A tyrosine on an acidic loop of SsgA, a sporulation and cell division protein from Kitasatospora, marks the site addressed here. The site also takes in a helix near the target's C-terminus, where leucines and a valine form a nonpolar strip among aspartates and glutamates, and a patch containing a phenylalanine and a methionine. All structures and binding effects described here are computed, and none has been measured.

Target sequence: MNPEEAPGEPQVPPQRDSAVRVVRYLVLEVVVAPGLHVPVVARLRYGADEPYTVHLDSHVDLPDPVIWSLSRDVLLAGLTRPAGFGDMSVAPGHGPDRGHLLLALRGEEADALLRLPARTLRDFLRRTECVVPVGCEQEHVDLDGLVERLLREDDDGDGG

Starting binder, a 63-residue minibinder with three helices: MRRRRMSEKEMKEFLRDFIEELKEAKEKGGLEEARDVVEFFLRKAPNRGFSELLKELQKYLRR

Folding the sequences together gives this model.
Amino acid sequence: MNPEEAPGEPQVPPQRDSAVRVVRYLVLEVVVAPGLHVPVVARLRYGADEPYTVHLDSHVDLPDPVIWSLSRDVLLAGLTRPAGFGDMSVAPGHGPDRGHLLLALRGEEADALLRLPARTLRDFLRRTECVVPVGCEQEHVDLDGLVERLLREDDDGDGG
Amino acid sequence: MRRRRMSEKEMKEFLRDFIEELKEAKEKGGLEEARDVVEFFLRKAPNRGFSELLKELQKYLRR
């Protein structure tokens, strides 16, 4: 049944199921030292069930990938200007890093500095916006219910 | 060591601190302020610790 296939108009149907996911494989580079970059096969993932978050899995060709949970909002801002919060920062590259985004992640034992192709990330983020537009994330998360549950669970556990 | 998980103890401490901030926000600005605190963490402050917090919060939503 294809009642709404209009020619020439790319109408992506709204994604209404939390199982909908956007996935993009890419090669990124781990910056080990100035001028020393190690290419890594990686994967970007996004789903409406976690509408604020982009997952970056590095070394997906190996049995033990590193998984990073990244703010979609910070990534979007970082496409054009330095952005960050907490253990994450992102900025457009300049000079020899032109055409890339530099992503700095602070871990418990080591920091990671990654170079990602800017065009690939931008295209991925556009696809995520088709799934959940920026500003509509709360339609996929019951924020008021979450507040209520968190405060109720604390009452149960706060016997003092 | 490129992979580290937040320990259960670290997760509990982070969640406790988060709940205290949530209580203060609700006392100062009601449910609307508390909602803003939750959305801020979900929107702006991801990292490996934040990812684990999201998983704990989502357990409540699934139950």

At the start, the binder's second helix sets Glu39, Leu42 and Arg43 against that tyrosine, the target's Tyr52. Each candidate mutates the baseline, meaning the best design so far. Mutated residues always belong to the binder, and the partners they contact belong to the target.

The first candidate changes Gln58 to Tyr in the third helix, where the glutamine has no lasting contact with the target. Predicted affinity rises, and this becomes the baseline. Tyr58 rests against the target's Glu50, and binder Leu61 gains contacts with Val141, Asp142 and Leu146, although binder Lys26 leaves Leu151. The ring probably helps seat the third helix against the target.

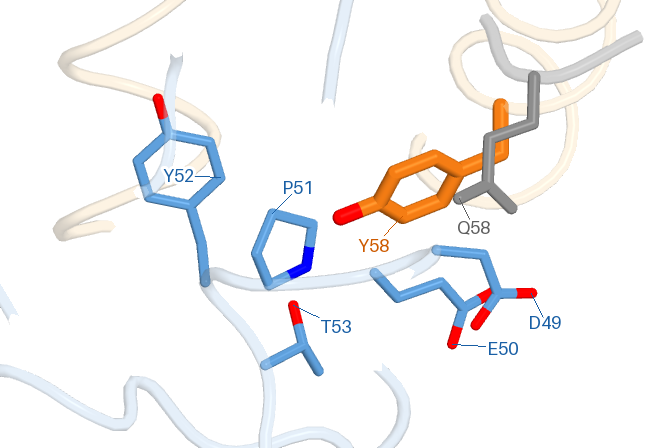
Gln58 to Tyr beside target Glu50, Tyr52 and Thr53, with the old side chain gray, the new one orange and target residues blue. Dashes in these pictures mark polar contacts in a single prediction; the discussion ignores those that don't recur across predictions.

Next come Arg48 to Lys, Leu61 to Val and Arg63 to Met. Arg48, in the loop after the second helix, has a backbone hydrogen bond with Asp87; Leu61 lies against Val141, Asp142 and Leu146; and the terminal Arg63 grazes Arg149. Computed binding goes down sharply, so the baseline stands. The variant cannot be placed reliably on the target. Valine may be too short at position 61, but the three effects cannot be separated.

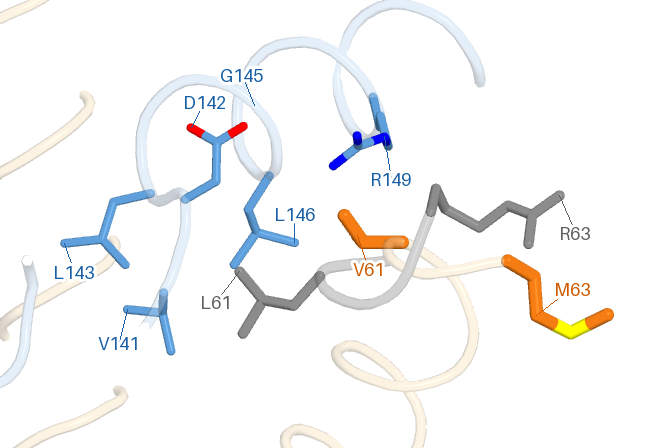
Leu61 to Val and Arg63 to Met, with target Val141, Asp142, Leu146 and Arg149.

Another candidate combines Leu42 to Lys, Arg43 to Lys and Tyr58 to Arg. Leu42 and Arg43 both touch Tyr52, and Arg43 also forms salt bridges with Asp73 and Glu137 and a backbone hydrogen bond with Ser71. Tyr58 meets Glu50. The set is predicted to be severely damaging and is dropped. No dependable model of the complex emerges. Positive charge alone seems insufficient on this acidic surface, where side-chain shape probably matters too.

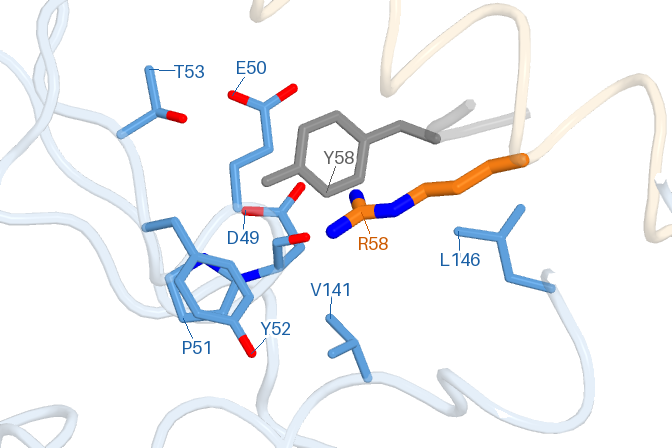
Tyr58 to Arg, shown with target Asp49, Glu50, Tyr52 and Thr53.

Val38 to Leu, Ala45 to Pro and Phe50 to Glu are tried together. Val38, in the second helix, touches Leu146 and Val147; Ala45, in the following loop, has no regular partner; and Phe50, in the third helix, touches Ser69. Predicted binding is improved, and all three carry forward. Leu38 now reaches Leu143 as well, and Pro45 nestles among Ser71, Val74, Phe85 and Met88. Glu50 holds no contact, and binder Lys44 loses its salt bridge with Asp73. Fuller nonpolar packing plausibly outweighs those losses, though this candidate cannot apportion the credit.

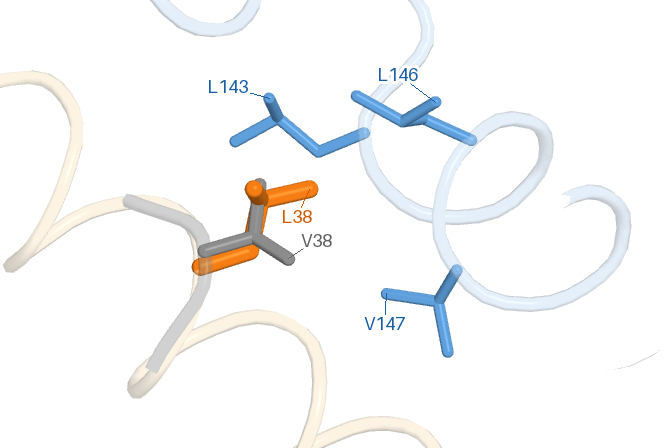
Val38 to Leu, with target Leu143, Leu146 and Val147.

The next mutations are Lys44 to Leu, Leu61 to Ile and Arg63 to Leu. Loop residue Lys44 leans on Phe85, Leu61 touches Val141 and Leu146, and Arg63 brushes Arg149. Predicted affinity falls steeply, and none is kept. Leu44 and Ile61 retain the same partners, Leu63 has none, and binder Phe40 separates from Phe85. These small shifts hardly explain so large a loss; removing two positive charges near an acidic target may contribute.

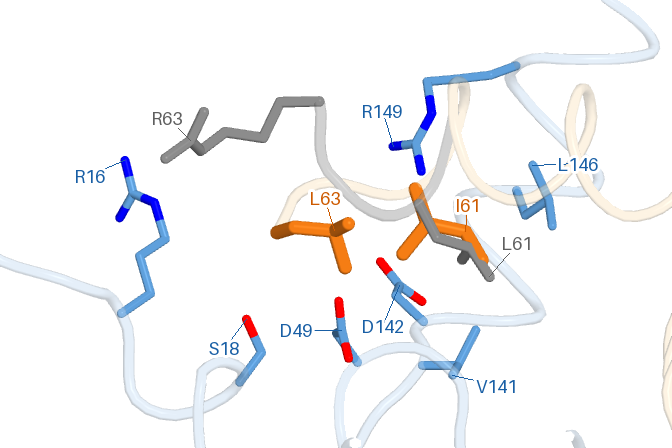
Leu61 to Ile and Arg63 to Leu, with target Val141, Leu146 and Arg149.

Glu39 to Leu is tested alone. The glutamate hydrogen-bonds to Tyr52 and Gln138 and touches Leu143, while lying near the similarly charged Glu137. The mutation is predicted to be very harmful and is discarded. Leucine still touches Tyr52 and Leu143 but cannot make the hydrogen bonds. Binder Arg43 loses its bridge to Glu137 and binder Phe40 leaves Phe85, while binder Met1 picks up Trp68. The glutamate's polar bonds appear to be worth more than any repulsion it suffers.

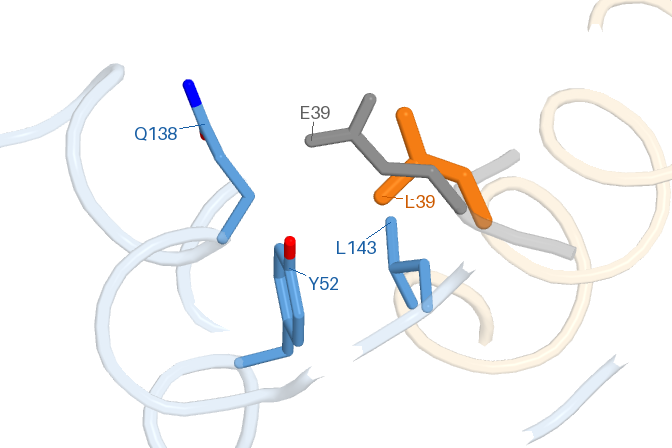
Glu39 to Leu, with target Tyr52, Gln138 and Leu143.

Tyr58 to Leu replaces a side chain that, in this baseline, lies against Glu50 and Thr53 and hydrogen-bonds to the latter. Predicted binding is greatly reduced, and tyrosine stays. The modelled placement is too uncertain to show new contacts. Leucine lacks both the flat ring and the hydroxyl, either of which may matter on this polar stretch of the target.

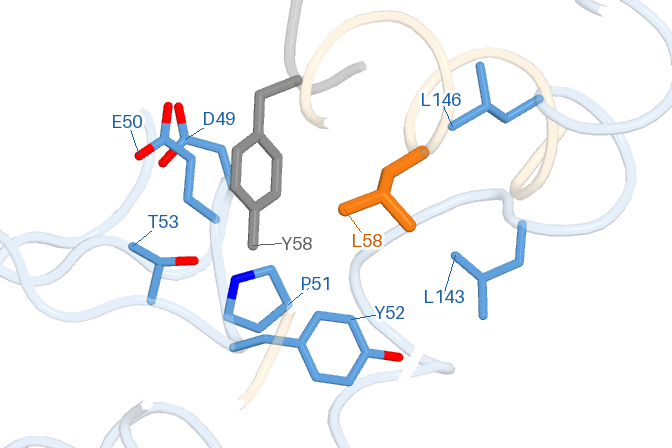
Tyr58 to Leu, shown with target Glu50, Tyr52 and Thr53.

Lys23 to His, Arg35 to His and Pro46 to Thr follow. Lys23, in the first helix, touches Leu151 and pairs with Asp154; Arg35, in the second, touches Leu143 and pairs with Asp144; and loop residue Pro46 meets Ser69. Computed binding goes down a long way, leaving the baseline in place. No trustworthy arrangement is found. Histidine, short and mostly neutral, would probably weaken both salt bridges, and losing proline could also loosen the loop.

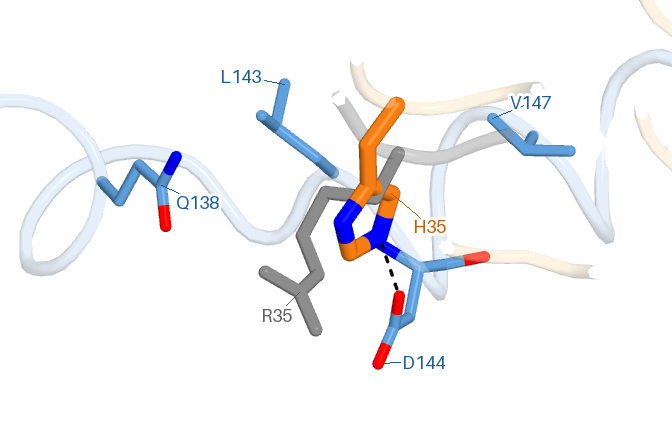
Arg35 to His, with target Gln138, Leu143, Asp144 and Val147.

Leu42 to Val shortens a second-helix residue that presses against Tyr52. This is predicted to be highly damaging, so leucine remains. Valine still touches Tyr52, and Asp144 trades a packing contact with binder Leu31 for one with binder Arg35. The contacts do not account for the size of the loss. Valine may cover the ring less well, and its branching near the backbone suits helices poorly.

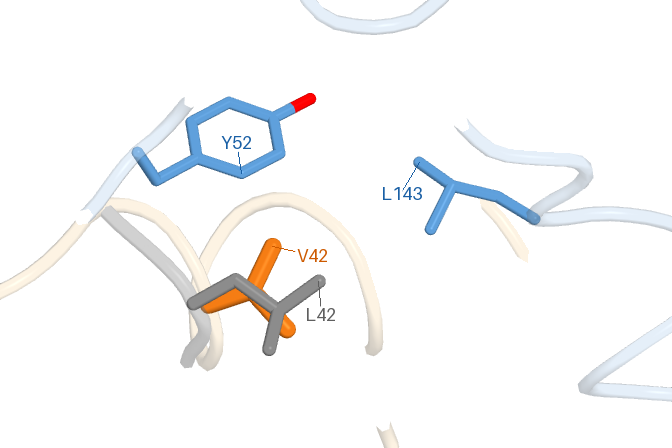
Leu42 to Val, with target Tyr52 and Leu143.

One candidate joins Pro45 to Ala, Tyr58 to Leu and Arg62 to Glu. Pro45 occupies the patch around Phe85 and Met88, Tyr58 engages Glu50 and Thr53, and Arg62, in the third helix, forms salt bridges with Asp49 and Glu50. Predicted affinity falls heavily, and the set is left behind. The binder's position becomes uncertain. Glu62 would likely repel the acidic loop, but Tyr58 to Leu already gives a large loss by itself.

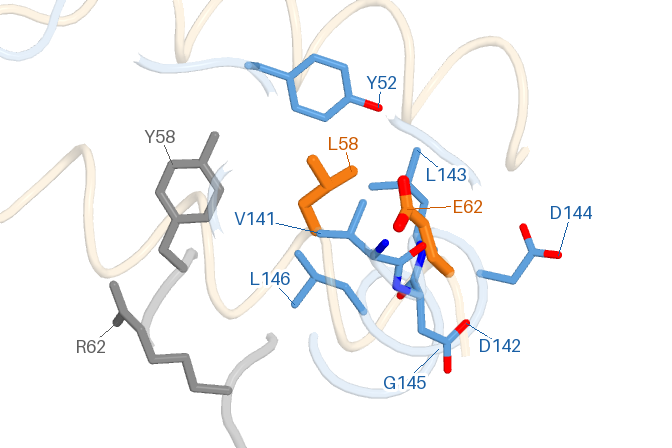
Tyr58 to Leu and Arg62 to Glu, with target Tyr52, Val141, Asp142 and Leu146.

Pro45 to Ala is then made alone, removing the ring that contacts Ser71, Val74, Phe85 and Met88. Predicted binding is reduced, and proline is retained, as described for the single mutations below in their order.

Ala34 to Trp precedes that reversion, putting a bulky ring in the second helix where a methyl group touches Val147. It is predicted to be harmful and is not adopted. The binder docks differently, with Trp34 against the target's Tyr25. The original arrangement probably has too little room for tryptophan.

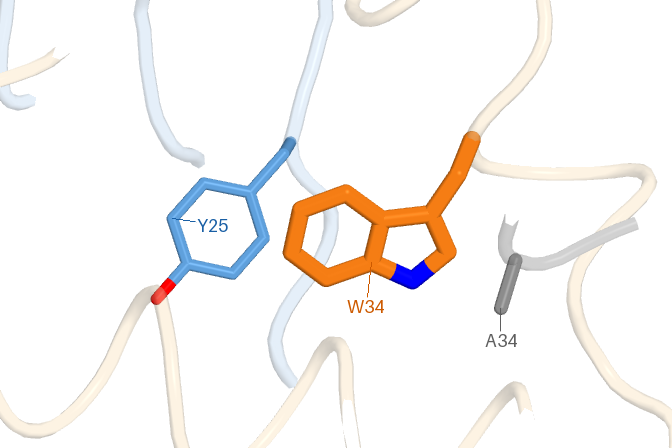
Ala34 to Trp, with target Tyr25.

In the Pro45 to Ala candidate, the alanine only skims Ser71, while binder Pro46 gains a contact with Asp87. This isolates a benefit of proline at position 45. Its ring probably fills the largely nonpolar patch better than a methyl group and may also stiffen the loop.

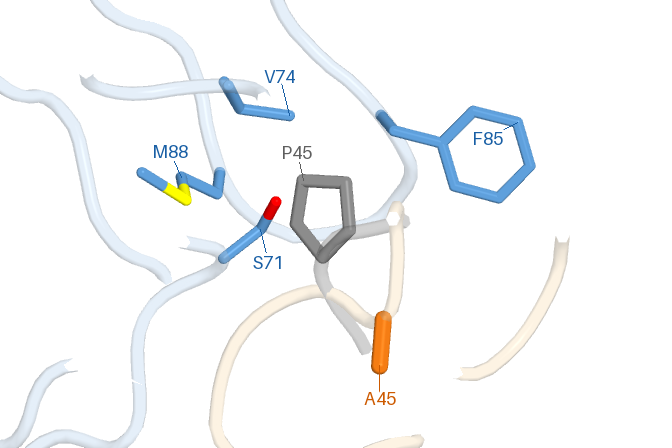
Pro45 to Ala, with target Ser71, Val74, Phe85 and Met88.

Tyr58 to Val puts a small branched residue in place of the ring that meets Glu50 and hydrogen-bonds to Thr53. Computed binding goes down, and the baseline holds. Val58 has no persistent partner, and binder Phe40 loses Phe85. With glutamine, leucine and valine all trailing tyrosine, the position seems to reward an aromatic ring with a polar tip.

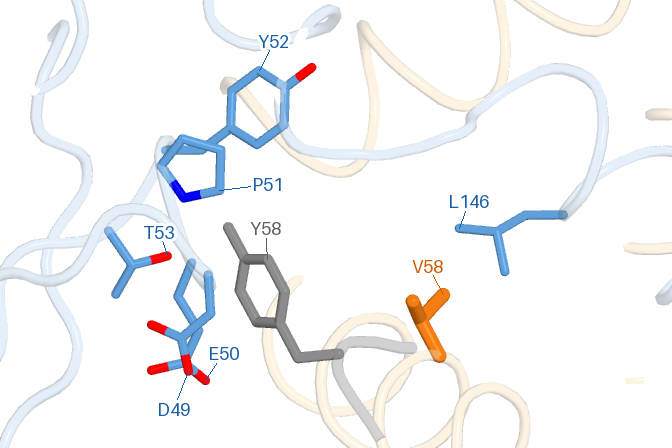
Tyr58 to Val, shown with target Glu50, Tyr52 and Thr53.

In the first helix, Arg16 to Lys, Ile19 to Val and Lys23 to Arg come together. Arg16 has no stable contact, Ile19 touches Asp154, and Lys23 touches Leu151 and pairs with Asp154. The combination is predicted to be advantageous and becomes the baseline. Arg23 bridges to both Asp154 and Asp155, Val19 adds Leu150 as binder Leu57 gives it up, and Lys16 stays free. Arginine's broad charged group may suit the adjacent aspartates, although its contribution is not isolated.

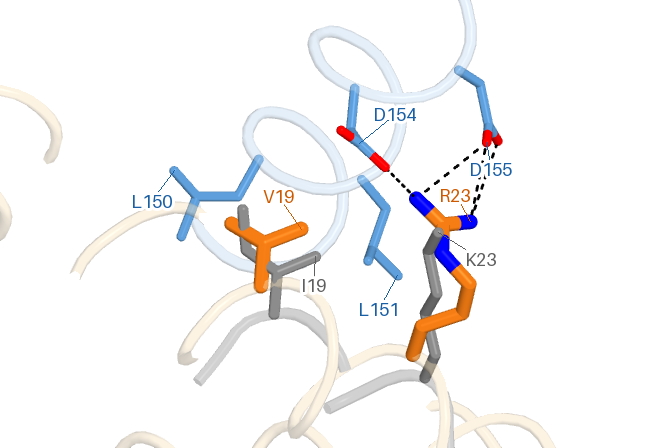
Lys23 to Arg and Ile19 to Val, with target Leu150, Leu151, Asp154 and Asp155.

Arg23 to Leu is combined with Ser51 to Val and Lys55 to Arg. Arg23 contacts Leu151, Asp154 and Asp155, whereas the other two, in the third helix, have no consistent partners. Predicted affinity falls sharply, and the mutations are dropped. There is no reliable complex to inspect. Leucine cannot form the salt bridges at position 23, a likely cause, though the other mutations may contribute.

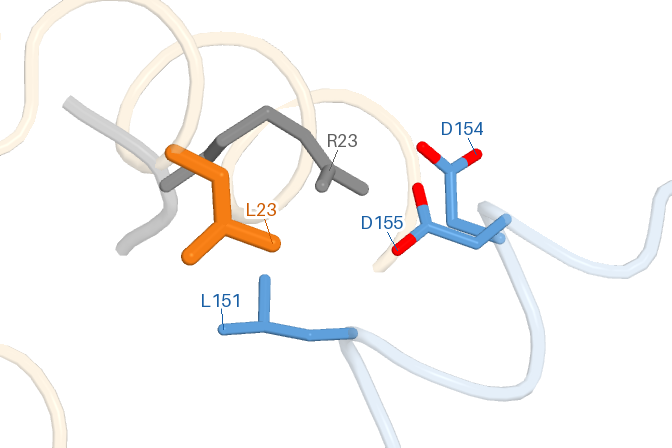
Arg23 to Leu, with target Leu151, Asp154 and Asp155.

Arg2 to Leu alters the binder's N-terminal tail, where the arginine makes only glancing contact with Glu109. Predicted binding is essentially unchanged, and the baseline keeps arginine. Leu2 finds no steady partner, suggesting that this side chain contributes little.

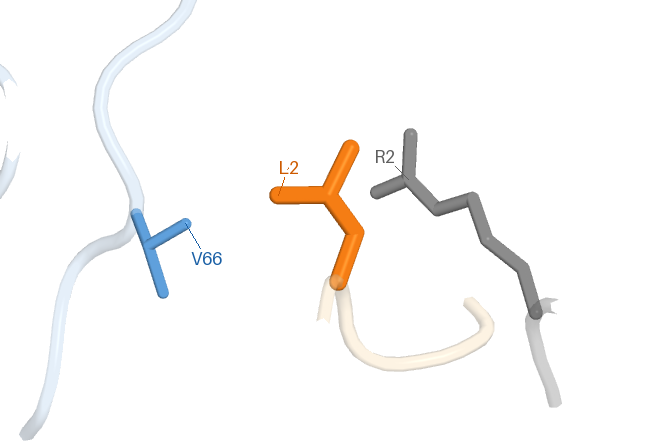
Arg2 to Leu, with target Val66.

Tyr60 to Arg changes a third-helix residue that touches Leu146, Leu150 and Glu153, hydrogen-bonds to Glu153 and has a backbone hydrogen bond with Arg149. The mutation is predicted to be helpful and is kept. Arg60 preserves the leucine contacts and the backbone bond while forming a salt bridge with Glu153; binder Ala34 loses Val147. Arginine appears to fit this boundary, laying its hydrocarbon stem on the leucines and offering its charge to the glutamate.

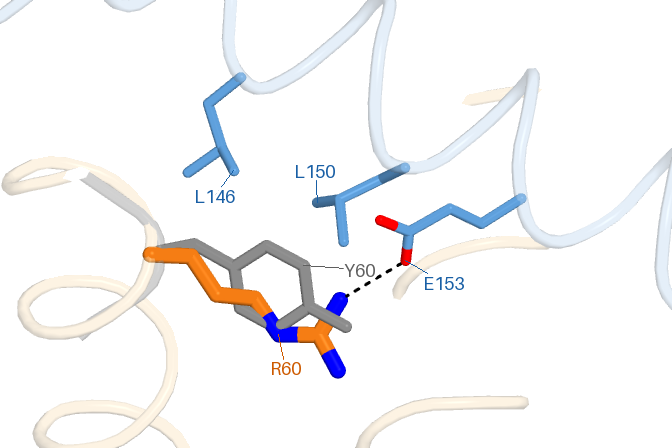
Tyr60 to Arg, with target Leu146, Leu150 and Glu153.

That candidate is the best overall, with predicted binding greatly improved over the start. It carries Arg16 to Lys, Ile19 to Val, Lys23 to Arg, Val38 to Leu, Ala45 to Pro, Phe50 to Glu, Gln58 to Tyr and Tyr60 to Arg.

Final binder: MRRRRMSEKEMKEFLKDFVEELREAKEKGGLEEARDVLEFFLRKPPNRGESELLKELYKRLRR

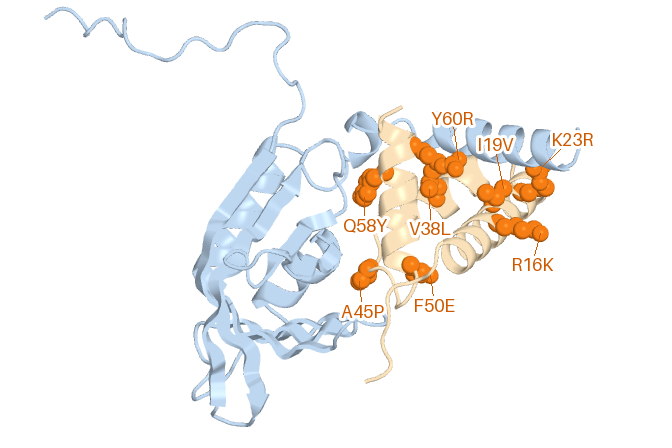
The whole final complex, with the target pale blue, the binder pale orange and side chains that differ from the start as orange spheres.

The predictions favor a binder that surrounds the target's Tyr52 with a hydrogen-bonding glutamate at position 39, leucine at 42 and arginine at 43, though the arginine is tested only alongside other mutations. They also favor tyrosine at 58 against Glu50 and Thr53, and proline at 45 in the patch around Phe85 and Met88.

Along the target's C-terminal helix, the preferred design covers the nonpolar strip with leucines at 38 and 61 and meets the flanking acids with arginines at 23, 35 and 60, while binder Arg62 pairs with the acidic loop. Of these, only position 60 is supported by a single mutation. The predictions argue against aliphatic replacements at 39 or 58, smaller residues at 42 or 45, and tryptophan at 34, and, less directly, against removing positive charges that face the target's acids.